The target was a plasmid stabilization protein, or possibly one domain of it, from an unclassified Chloroflexota bacterium. Its binding site was formed mainly by β-strands and neighbouring loops, and the binder was a nanobody of 122 residues.

Target sequence: MARAIRYHEQFRQDLDERVRWLARDRSPEQSESLQRELRAFIKRVTAFPGLGEEVEKIDTISYRVRLLGEPLPYLVWYSYDEADADGAVSLLMLLHEAQDRARFDPHRFDDE

Starting nanobody: QVQLQESGGGLVQPGGSLRLSCSASGSDRPISVMGWYRQALGKQRELVANILTGGSANYIDSVKGRFTISRDNAKNMVYLQMNSLKPEDTAVYFCNALLVTFSRRIRANDYWGQGTQVTVSS

Predicted complex (target, then binder):
Amino acid sequence: MARAIRYHEQFRQDLDERVRWLARDRSPEQSESLQRELRAFIKRVTAFPGLGEEVEKIDTISYRVRLLGEPLPYLVWYSYDEADADGAVSLLMLLHEAQDRARFDPHRFDDE
Amino acid sequence: QVQLQESGGGLVQPGGSLRLSCSASGSDRPISVMGWYRQALGKQRELVANILTGGSANYIDSVKGRFTISRDNAKNMVYLQMNSLKPEDTAVYFCNALLVTFSRRIRANDYWGQGTQVTVSS
Repeated sequence: MARAIRYHEQFRQDLDERVRWLARDRSPEQSESLQRELRAFIKRVTAFPGLGEEVEKIDTISYRVRLLGEPLPYLVWYSYDEADADGAVSLLMLLHEAQDRARFDPHRFDDE
Repeated sequence: QVQLQESGGGLVQPGGSLRLSCSASGSDRPISVMGWYRQALGKQRELVANILTGGSANYIDSVKGRFTISRDNAKNMVYLQMNSLKPEDTAVYFCNALLVTFSRRIRANDYWGQGTQVTVSS
């Protein structure tokens, strides 16, 4: 049974920024490849939410990370409620290993 | 707040081995993702390997089968065993730690060591 997807605002912002960066600073094909890999991941994780590795659990909510694709590795962070088989999978944030990790912005995810 | 200290770099001949170590201090919790990056002269910093709290490890293709990442969660240590070293592995190697907090606001903080030089040359 496939779960619904929910997109955290930070994930939407992360994806938009990465898509624009790739199209501007690399190539439109790399931007399209990221989007294709993400769609494939979404199809898998909605069927198998335990796909990624659990890095934190708060009550029944599992927080997980998955390395998306190679050679352009991205970390997709997501969560789901293990006690609710019909609950959505929430995509929380997207980090590009080489570029996003070179920046030191501790308030990146605190936007109000 | 988290401080990272690398050790184990040096000069080695092709085919040789080195073991890098990184200690993390200043964290009350296991770090979500720890890893090693490298930067060769004139090139961009690139991922080498990372390892998650549960032990899942990922490697770039050029080091698979030669490098092994491992971690000791109790000591907040991460290690990189580098075997069959090649001149193209010559770089400054940086330890990296990612701490993600899933509280009222999602926070992600990257911490970096100062780097340790690995030189593979005859």

Residues are numbered sequentially along each chain, without an antibody numbering scheme. All structures and binding effects described here were predicted by computation, not measured. Each trial mutated the parent sequence, meaning the best nanobody up to that point. At the outset, the nanobody's CDR2 lay against target Glu53, Val65 and Leu67, while CDR1 and CDR3 both met target Trp77.

The first trial changed Ser103 to Arg in CDR3, where the serine had no steady contact. Predicted binding was essentially unchanged, and the parent was kept. The arginine only grazed target Ile58, apparently adding little.

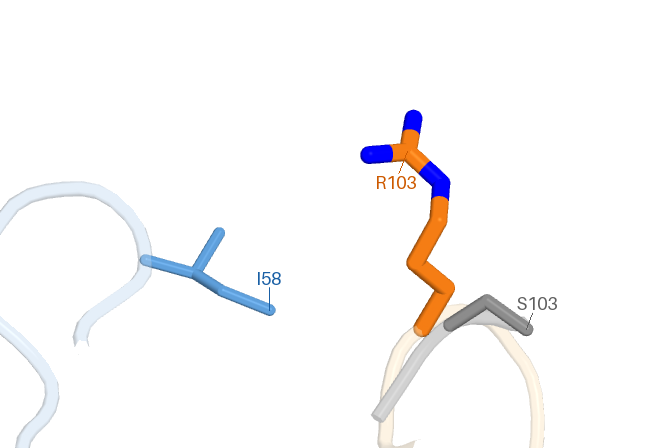
Ser103 to Arg beside target Ile58, with the old side chain in gray, the new one in orange and target residues in blue. These views use one predicted model apiece and draw its polar contacts as dashes; the text follows the consensus of the predictions, so the two can differ.

The second trial combined Arg29 to Val in CDR1 with Leu98 to Met and Asp110 to Gly in CDR3. Arg29 had formed a salt bridge with target Glu56 and Asp110 another with target Arg101, while Leu98 packed against target Trp77 and Arg101. The calculation disfavored the combination. Methionine kept the leucine's contacts and added target Leu95, but valine and glycine held nothing steadily. Losing both salt bridges may have outweighed that gain.

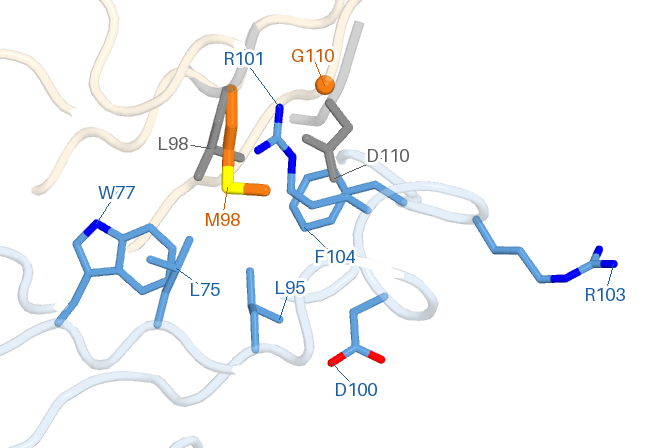
Leu98 to Met and Asp110 to Gly, near target Trp77, Leu95 and Arg101.

Trial 3 changed Arg105 to Gly and Ala108 to Glu, both in CDR3. The arginine had brushed target Glu112, and the alanine rested on target Phe109. The variant was far less likely to bind, by the model, and could not be placed reliably. A carboxylate may have been poorly tolerated near the target's hydrophobic Met93, Leu95 and Phe104.

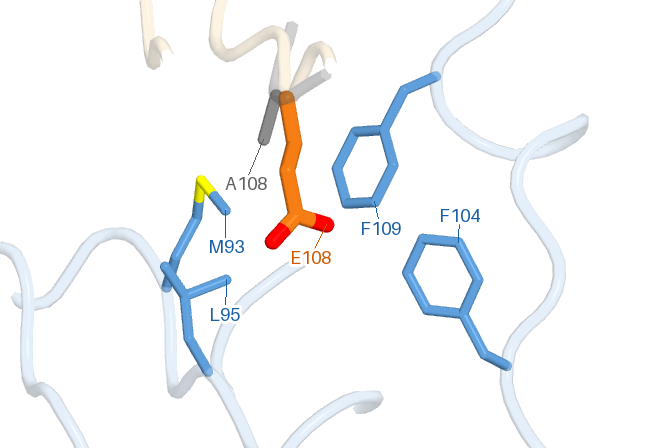
Ala108 to Glu, with target Met93, Leu95, Phe104 and Phe109.

Trial 4 paired Arg105 to Gly with Ala108 to Thr, replacing the same two contacts. Predicted affinity was higher, and the variant became the parent sequence. Thr108 packed against target Met93 and Phe104, Gly105 made only glancing contacts, and the backbone of binder Phe102 gained a hydrogen bond to target Glu56. Because the two variants shared the glycine, position 108 accounted for their difference, probably because uncharged threonine suited the nonpolar surface better than glutamate.

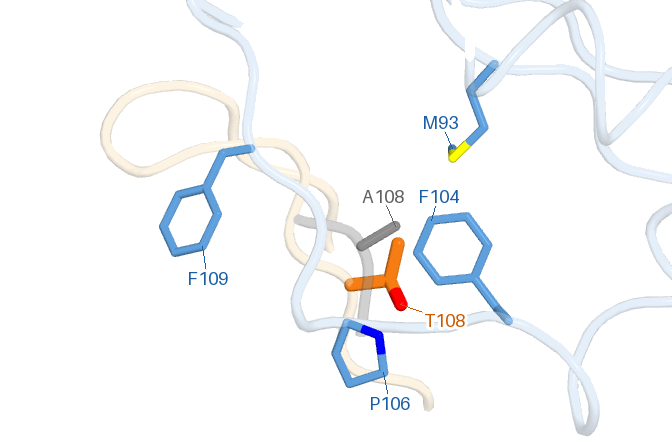
Ala108 to Thr among target Met93, Phe104 and Phe109.

In trial 5, Ser32 to Asn in CDR1 accompanied Ser103 to Arg and Asp110 to Asn. Ser32 had lightly touched target Val55, Ser103 skimmed target Glu56 and Ile58, and Asp110 still paired with target Arg101. Together the mutations were predicted to strengthen binding, and all were carried forward. The new residues packed against target Val55, Ile58 and Phe104, respectively. This broader packing seemed to compensate for the lost salt bridge, although no single mutation could be credited.

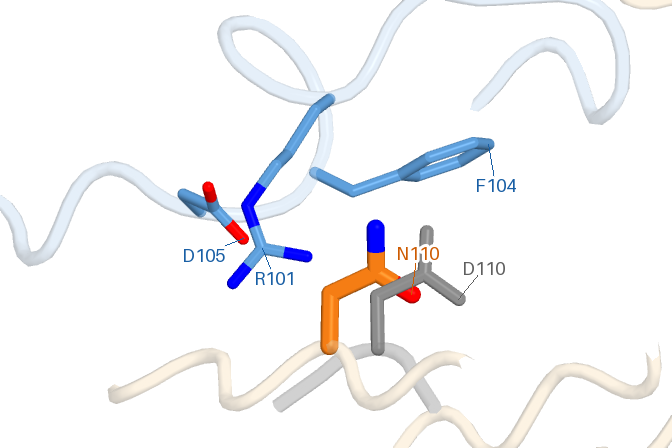
Asp110 to Asn near target Arg101 and Phe104.

Trial 6 introduced Leu52 to Phe in CDR2 and Arg103 to Tyr, at residues that lay against target Glu53 and Ile58, respectively. Predicted binding was greatly reduced. Phe52 reached target Glu53, Val65 and Leu75, and Tyr103 stayed on Ile58, while binder Val33 lost target Leu75 and binder Asn50 lost target Glu97. The ring at 52 may have crowded its neighbours, but the contacts did not clearly explain so large a drop.

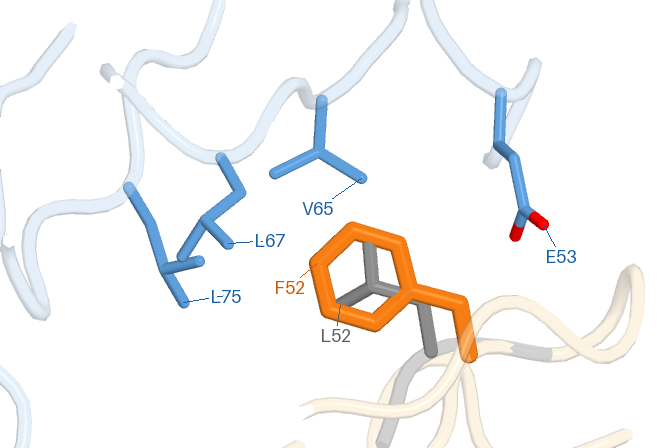
Leu52 to Phe amid target Glu53, Val65, Leu67 and Leu75.

Trial 7 combined Leu52 to Ala with Arg107 to Pro in CDR3. The leucine had packed against target Glu53, whereas the arginine had no lasting partner. The calculation strongly disfavored this pair and gave no dependable complex. Alanine may have left a gap, or proline may have distorted the loop.

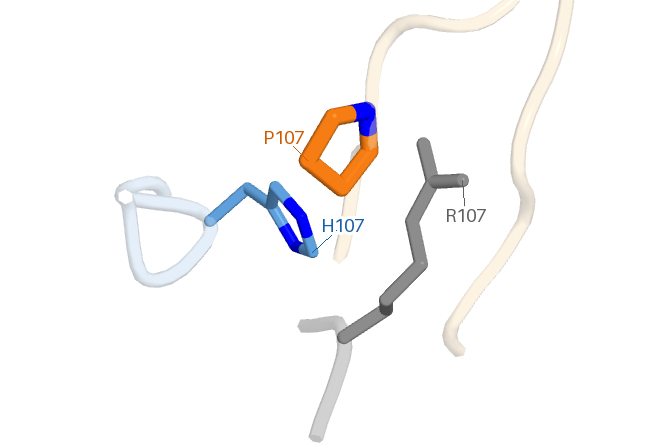
Arg107 to Pro near target His107, with the variant overlaid on the parent's pose.

Trial 8 made three mutations: Asn50 to Asp in CDR2, Phe102 to Met and Arg103 to Glu. Asn50 had contacted target Glu97 and Arg103 target Ile58, while Phe102 nestled among target Val55, Tyr63, Trp77 and Leu92. Predicted affinity was lower. The nanobody adopted a different pose, with Asp50 salt-bridged to target Arg20, Met102 on target Tyr7 and Arg12, and Glu103 unengaged. Removing the ring while adding two negative charges near acidic target residues plausibly undermined the original arrangement.

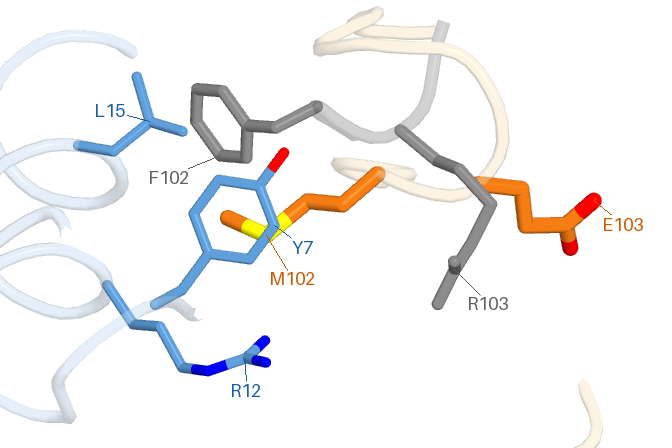
Phe102 to Met and Arg103 to Glu, with target Tyr7, Arg12 and Leu15 and the parent overlaid on the variant's pose.

Trial 9 changed Leu98 to Lys and Asn110 to Tyr, residues that had rested on target Trp77 and Phe104, respectively. These mutations were predicted to weaken binding. Lys98 met target Leu95 and formed a salt bridge with target Glu97, while Tyr110 lay against the target's Arg103. The new ion pair may not have repaid the packing lost at both positions.

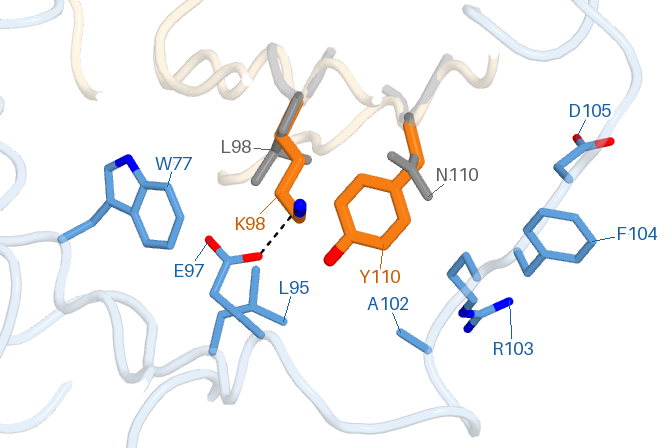
Leu98 to Lys and Asn110 to Tyr, with target Trp77, Glu97, Arg103 and Phe104.

Trial 10 brought together Asn32 to Thr, Thr53 to Pro in CDR2, and Thr108 to Met. Asn32 had packed against target Val55 and Thr108 against target Phe104, and the backbone of Thr53 hydrogen-bonded to target Glu53. The calculation showed no clear preference, so the parent stood. Thr32 added target Trp77, proline lost the hydrogen bond, and Met108 merely brushed target Leu95. Gains and losses may have cancelled.

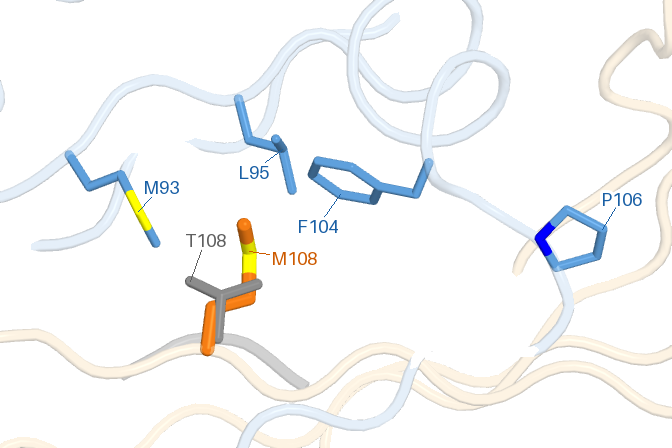
Thr108 to Met near target Met93, Leu95 and Phe104.

Trial 11 changed Asn58 to Ala, where CDR2 met target Leu67 and Pro73. This variant was more likely to bind, by the model, and became the parent sequence. Alanine retained both contacts as the pose shifted, bringing binder Leu52 onto target Val65 and binder Ile106 onto target Met93. The hydrogen bond from framework Tyr37 moved from the backbone of target Glu97 to that of Ala98. A methyl group probably fitted the nonpolar patch more closely than a polar amide.

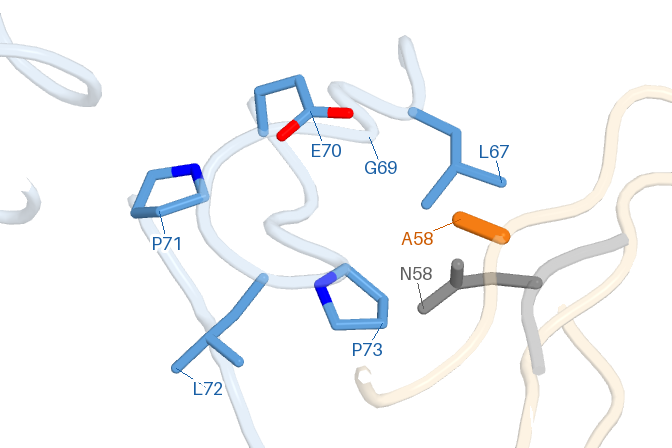
Asn58 to Ala beside target Leu67 and Pro73.

In trial 12, Gly55 to Arg in CDR2 was joined by Arg103 to Tyr. The glycine had grazed target Glu53, and the arginine packed against target Ile58. Predicted binding was reduced. Both replacements kept those contacts, with no salt bridge from Arg55, while binder Tyr37 lost its hydrogen bond to target Ala98. Tyrosine at 103 had now appeared in two disfavored variants, perhaps because the nearby acidic residues preferred a positive charge, but it was never tested alone.

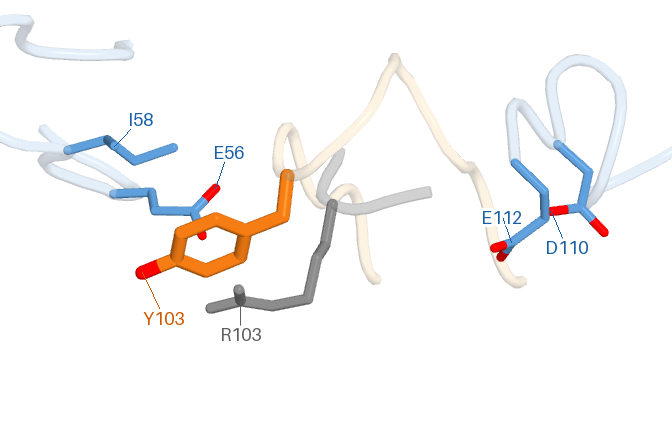
Arg103 to Tyr near target Glu56, Ile58 and Glu112.

Trial 13 changed Val100 to Asp at a CDR3 position packed against target Trp77 and Met93. Predicted affinity was much lower, and no credible pose emerged. Burying a charge against these hydrophobic side chains would probably have carried a heavy desolvation cost.

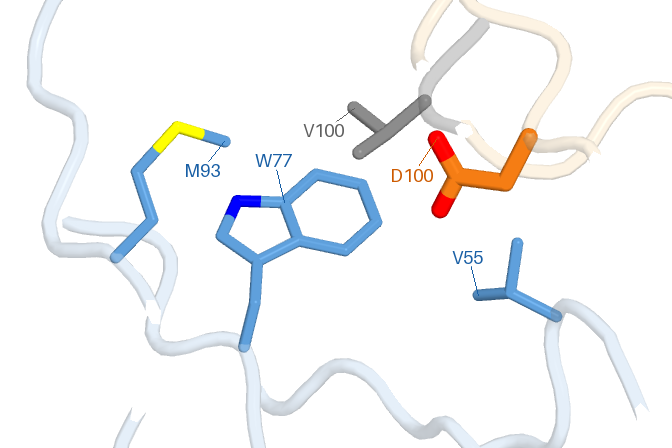
Val100 to Asp, overlaid on the parent's pose, with target Val55, Trp77 and Met93.

Trial 14 changed Phe102 to Glu, replacing the ring that contacted target Val55, Tyr63, Trp77 and Leu92. This mutation was predicted to weaken binding sharply, and the nanobody's placement became uncertain. Glutamate presumably sacrificed the aromatic packing while bringing a like charge close to target Glu56.

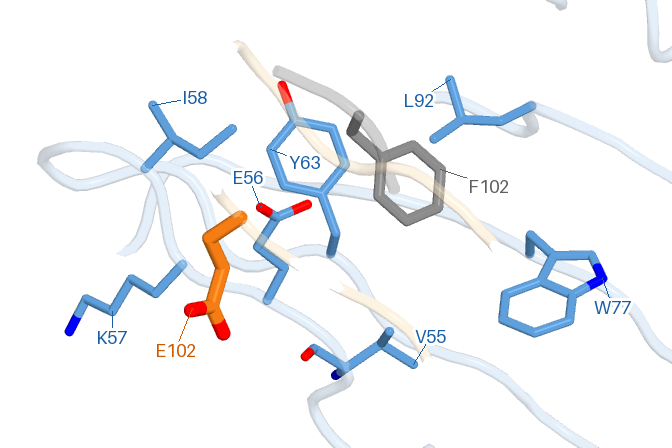
Phe102 to Glu, overlaid on the parent's pose, among target Val55, Glu56, Tyr63, Trp77 and Leu92.

Trial 15 combined Asn50 to Met with Thr53 to Lys. Asn50 by then lay against target Leu67, and Thr53 made its backbone hydrogen bond to target Glu53. Predicted binding was improved, and both mutations entered the parent sequence. Met50 spread across target Leu67, Pro73 and Leu75, while Lys53 preserved the backbone bond. Fuller hydrophobic coverage was a likely reason, although the lysine's charge may also have helped.

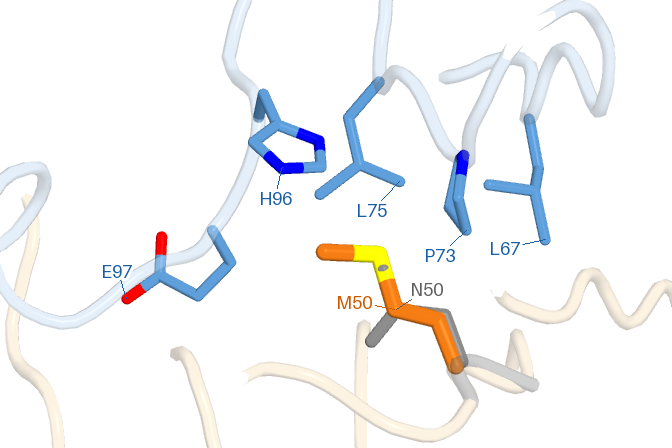
Asn50 to Met against target Leu67, Pro73 and Leu75.

Trial 16 changed Ser56 to Tyr in CDR2, where the serine just reached target Leu67. By the model, the variant was much less likely to bind. The tyrosine only skimmed target Glu53, Arg66 and Leu67, the pose shifted, and binder Tyr37 lost its packing on target Ala98. The bulky ring may have displaced the nanobody without finding a seat of its own.

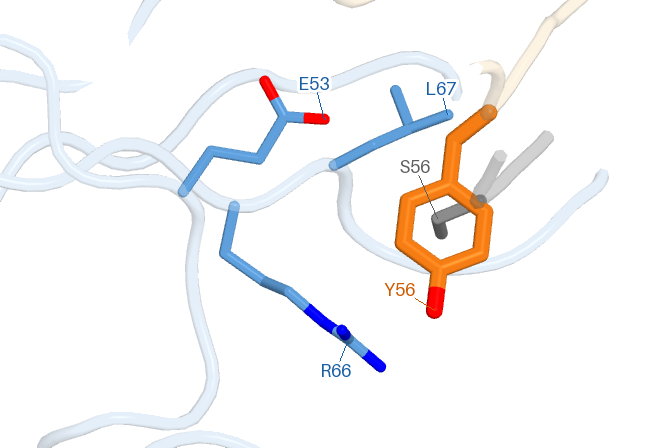
Ser56 to Tyr near target Glu53, Arg66 and Leu67.

Trial 17 changed Thr108 to Val, at a residue that was by then in slight contact with target Met93. Predicted affinity was about the same, and threonine was retained. Valine packed against target Met93, Leu95 and Arg101 and formed a backbone hydrogen bond with Arg101. Why these added contacts brought no predicted benefit was unclear.

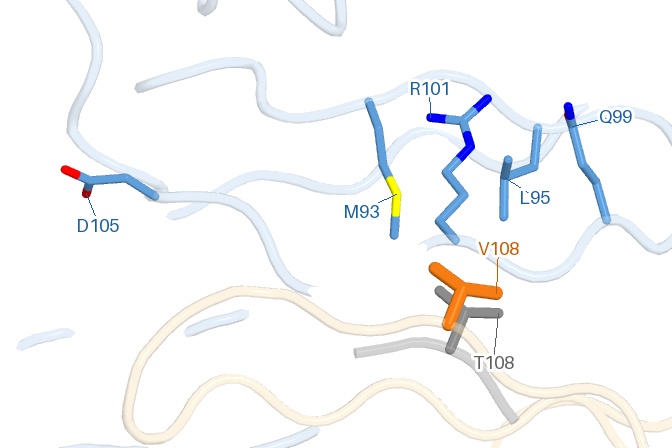
Thr108 to Val with target Met93, Leu95 and Arg101.

The best design overall came from trial 15. It carried Ser32 to Asn, Asn50 to Met, Thr53 to Lys, Asn58 to Ala, Ser103 to Arg, Arg105 to Gly, Ala108 to Thr and Asp110 to Asn. The calculation strongly favored it over the starting nanobody and modelled its interface with confidence.

Final nanobody: QVQLQESGGGLVQPGGSLRLSCSASGSDRPINVMGWYRQALGKQRELVAMILKGGSAAYIDSVKGRFTISRDNAKNMVYLQMNSLKPEDTAVYFCNALLVTFRRGIRTNNYWGQGTQVTVSS

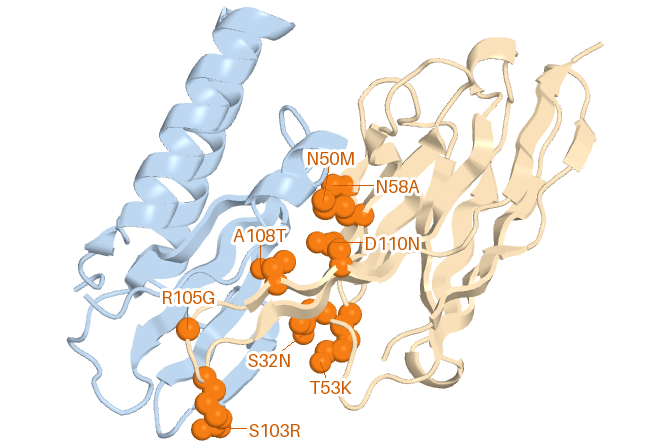
The final complex, with the target in pale blue, the binder in pale orange and side chains that differ from the start as orange spheres.

Overall, the predictions favored nonpolar coverage of two target patches. Around target Trp77, Val55, Tyr63 and Met93, they favored a hydrophobic residue at binder position 100 and an aromatic ring at 102, supported by binder Val33 and Ile106. Along target Val65, Leu67, Pro73 and Leu75, they favored a small alanine at binder position 58, with flexible methionine at 50 and leucine at 52, although those two were only varied alongside other mutations. Hydrogen bonds from the binder backbone to target Glu53 and Glu56 bordered this core, and binder Arg103 lay on target Ile58. Position 108 accepted several uncharged side chains. The clearest features to avoid were acidic residues at binder positions 100, 102 and 108 and a bulky ring at 56, and extra contacts alone did not assure higher predicted affinity.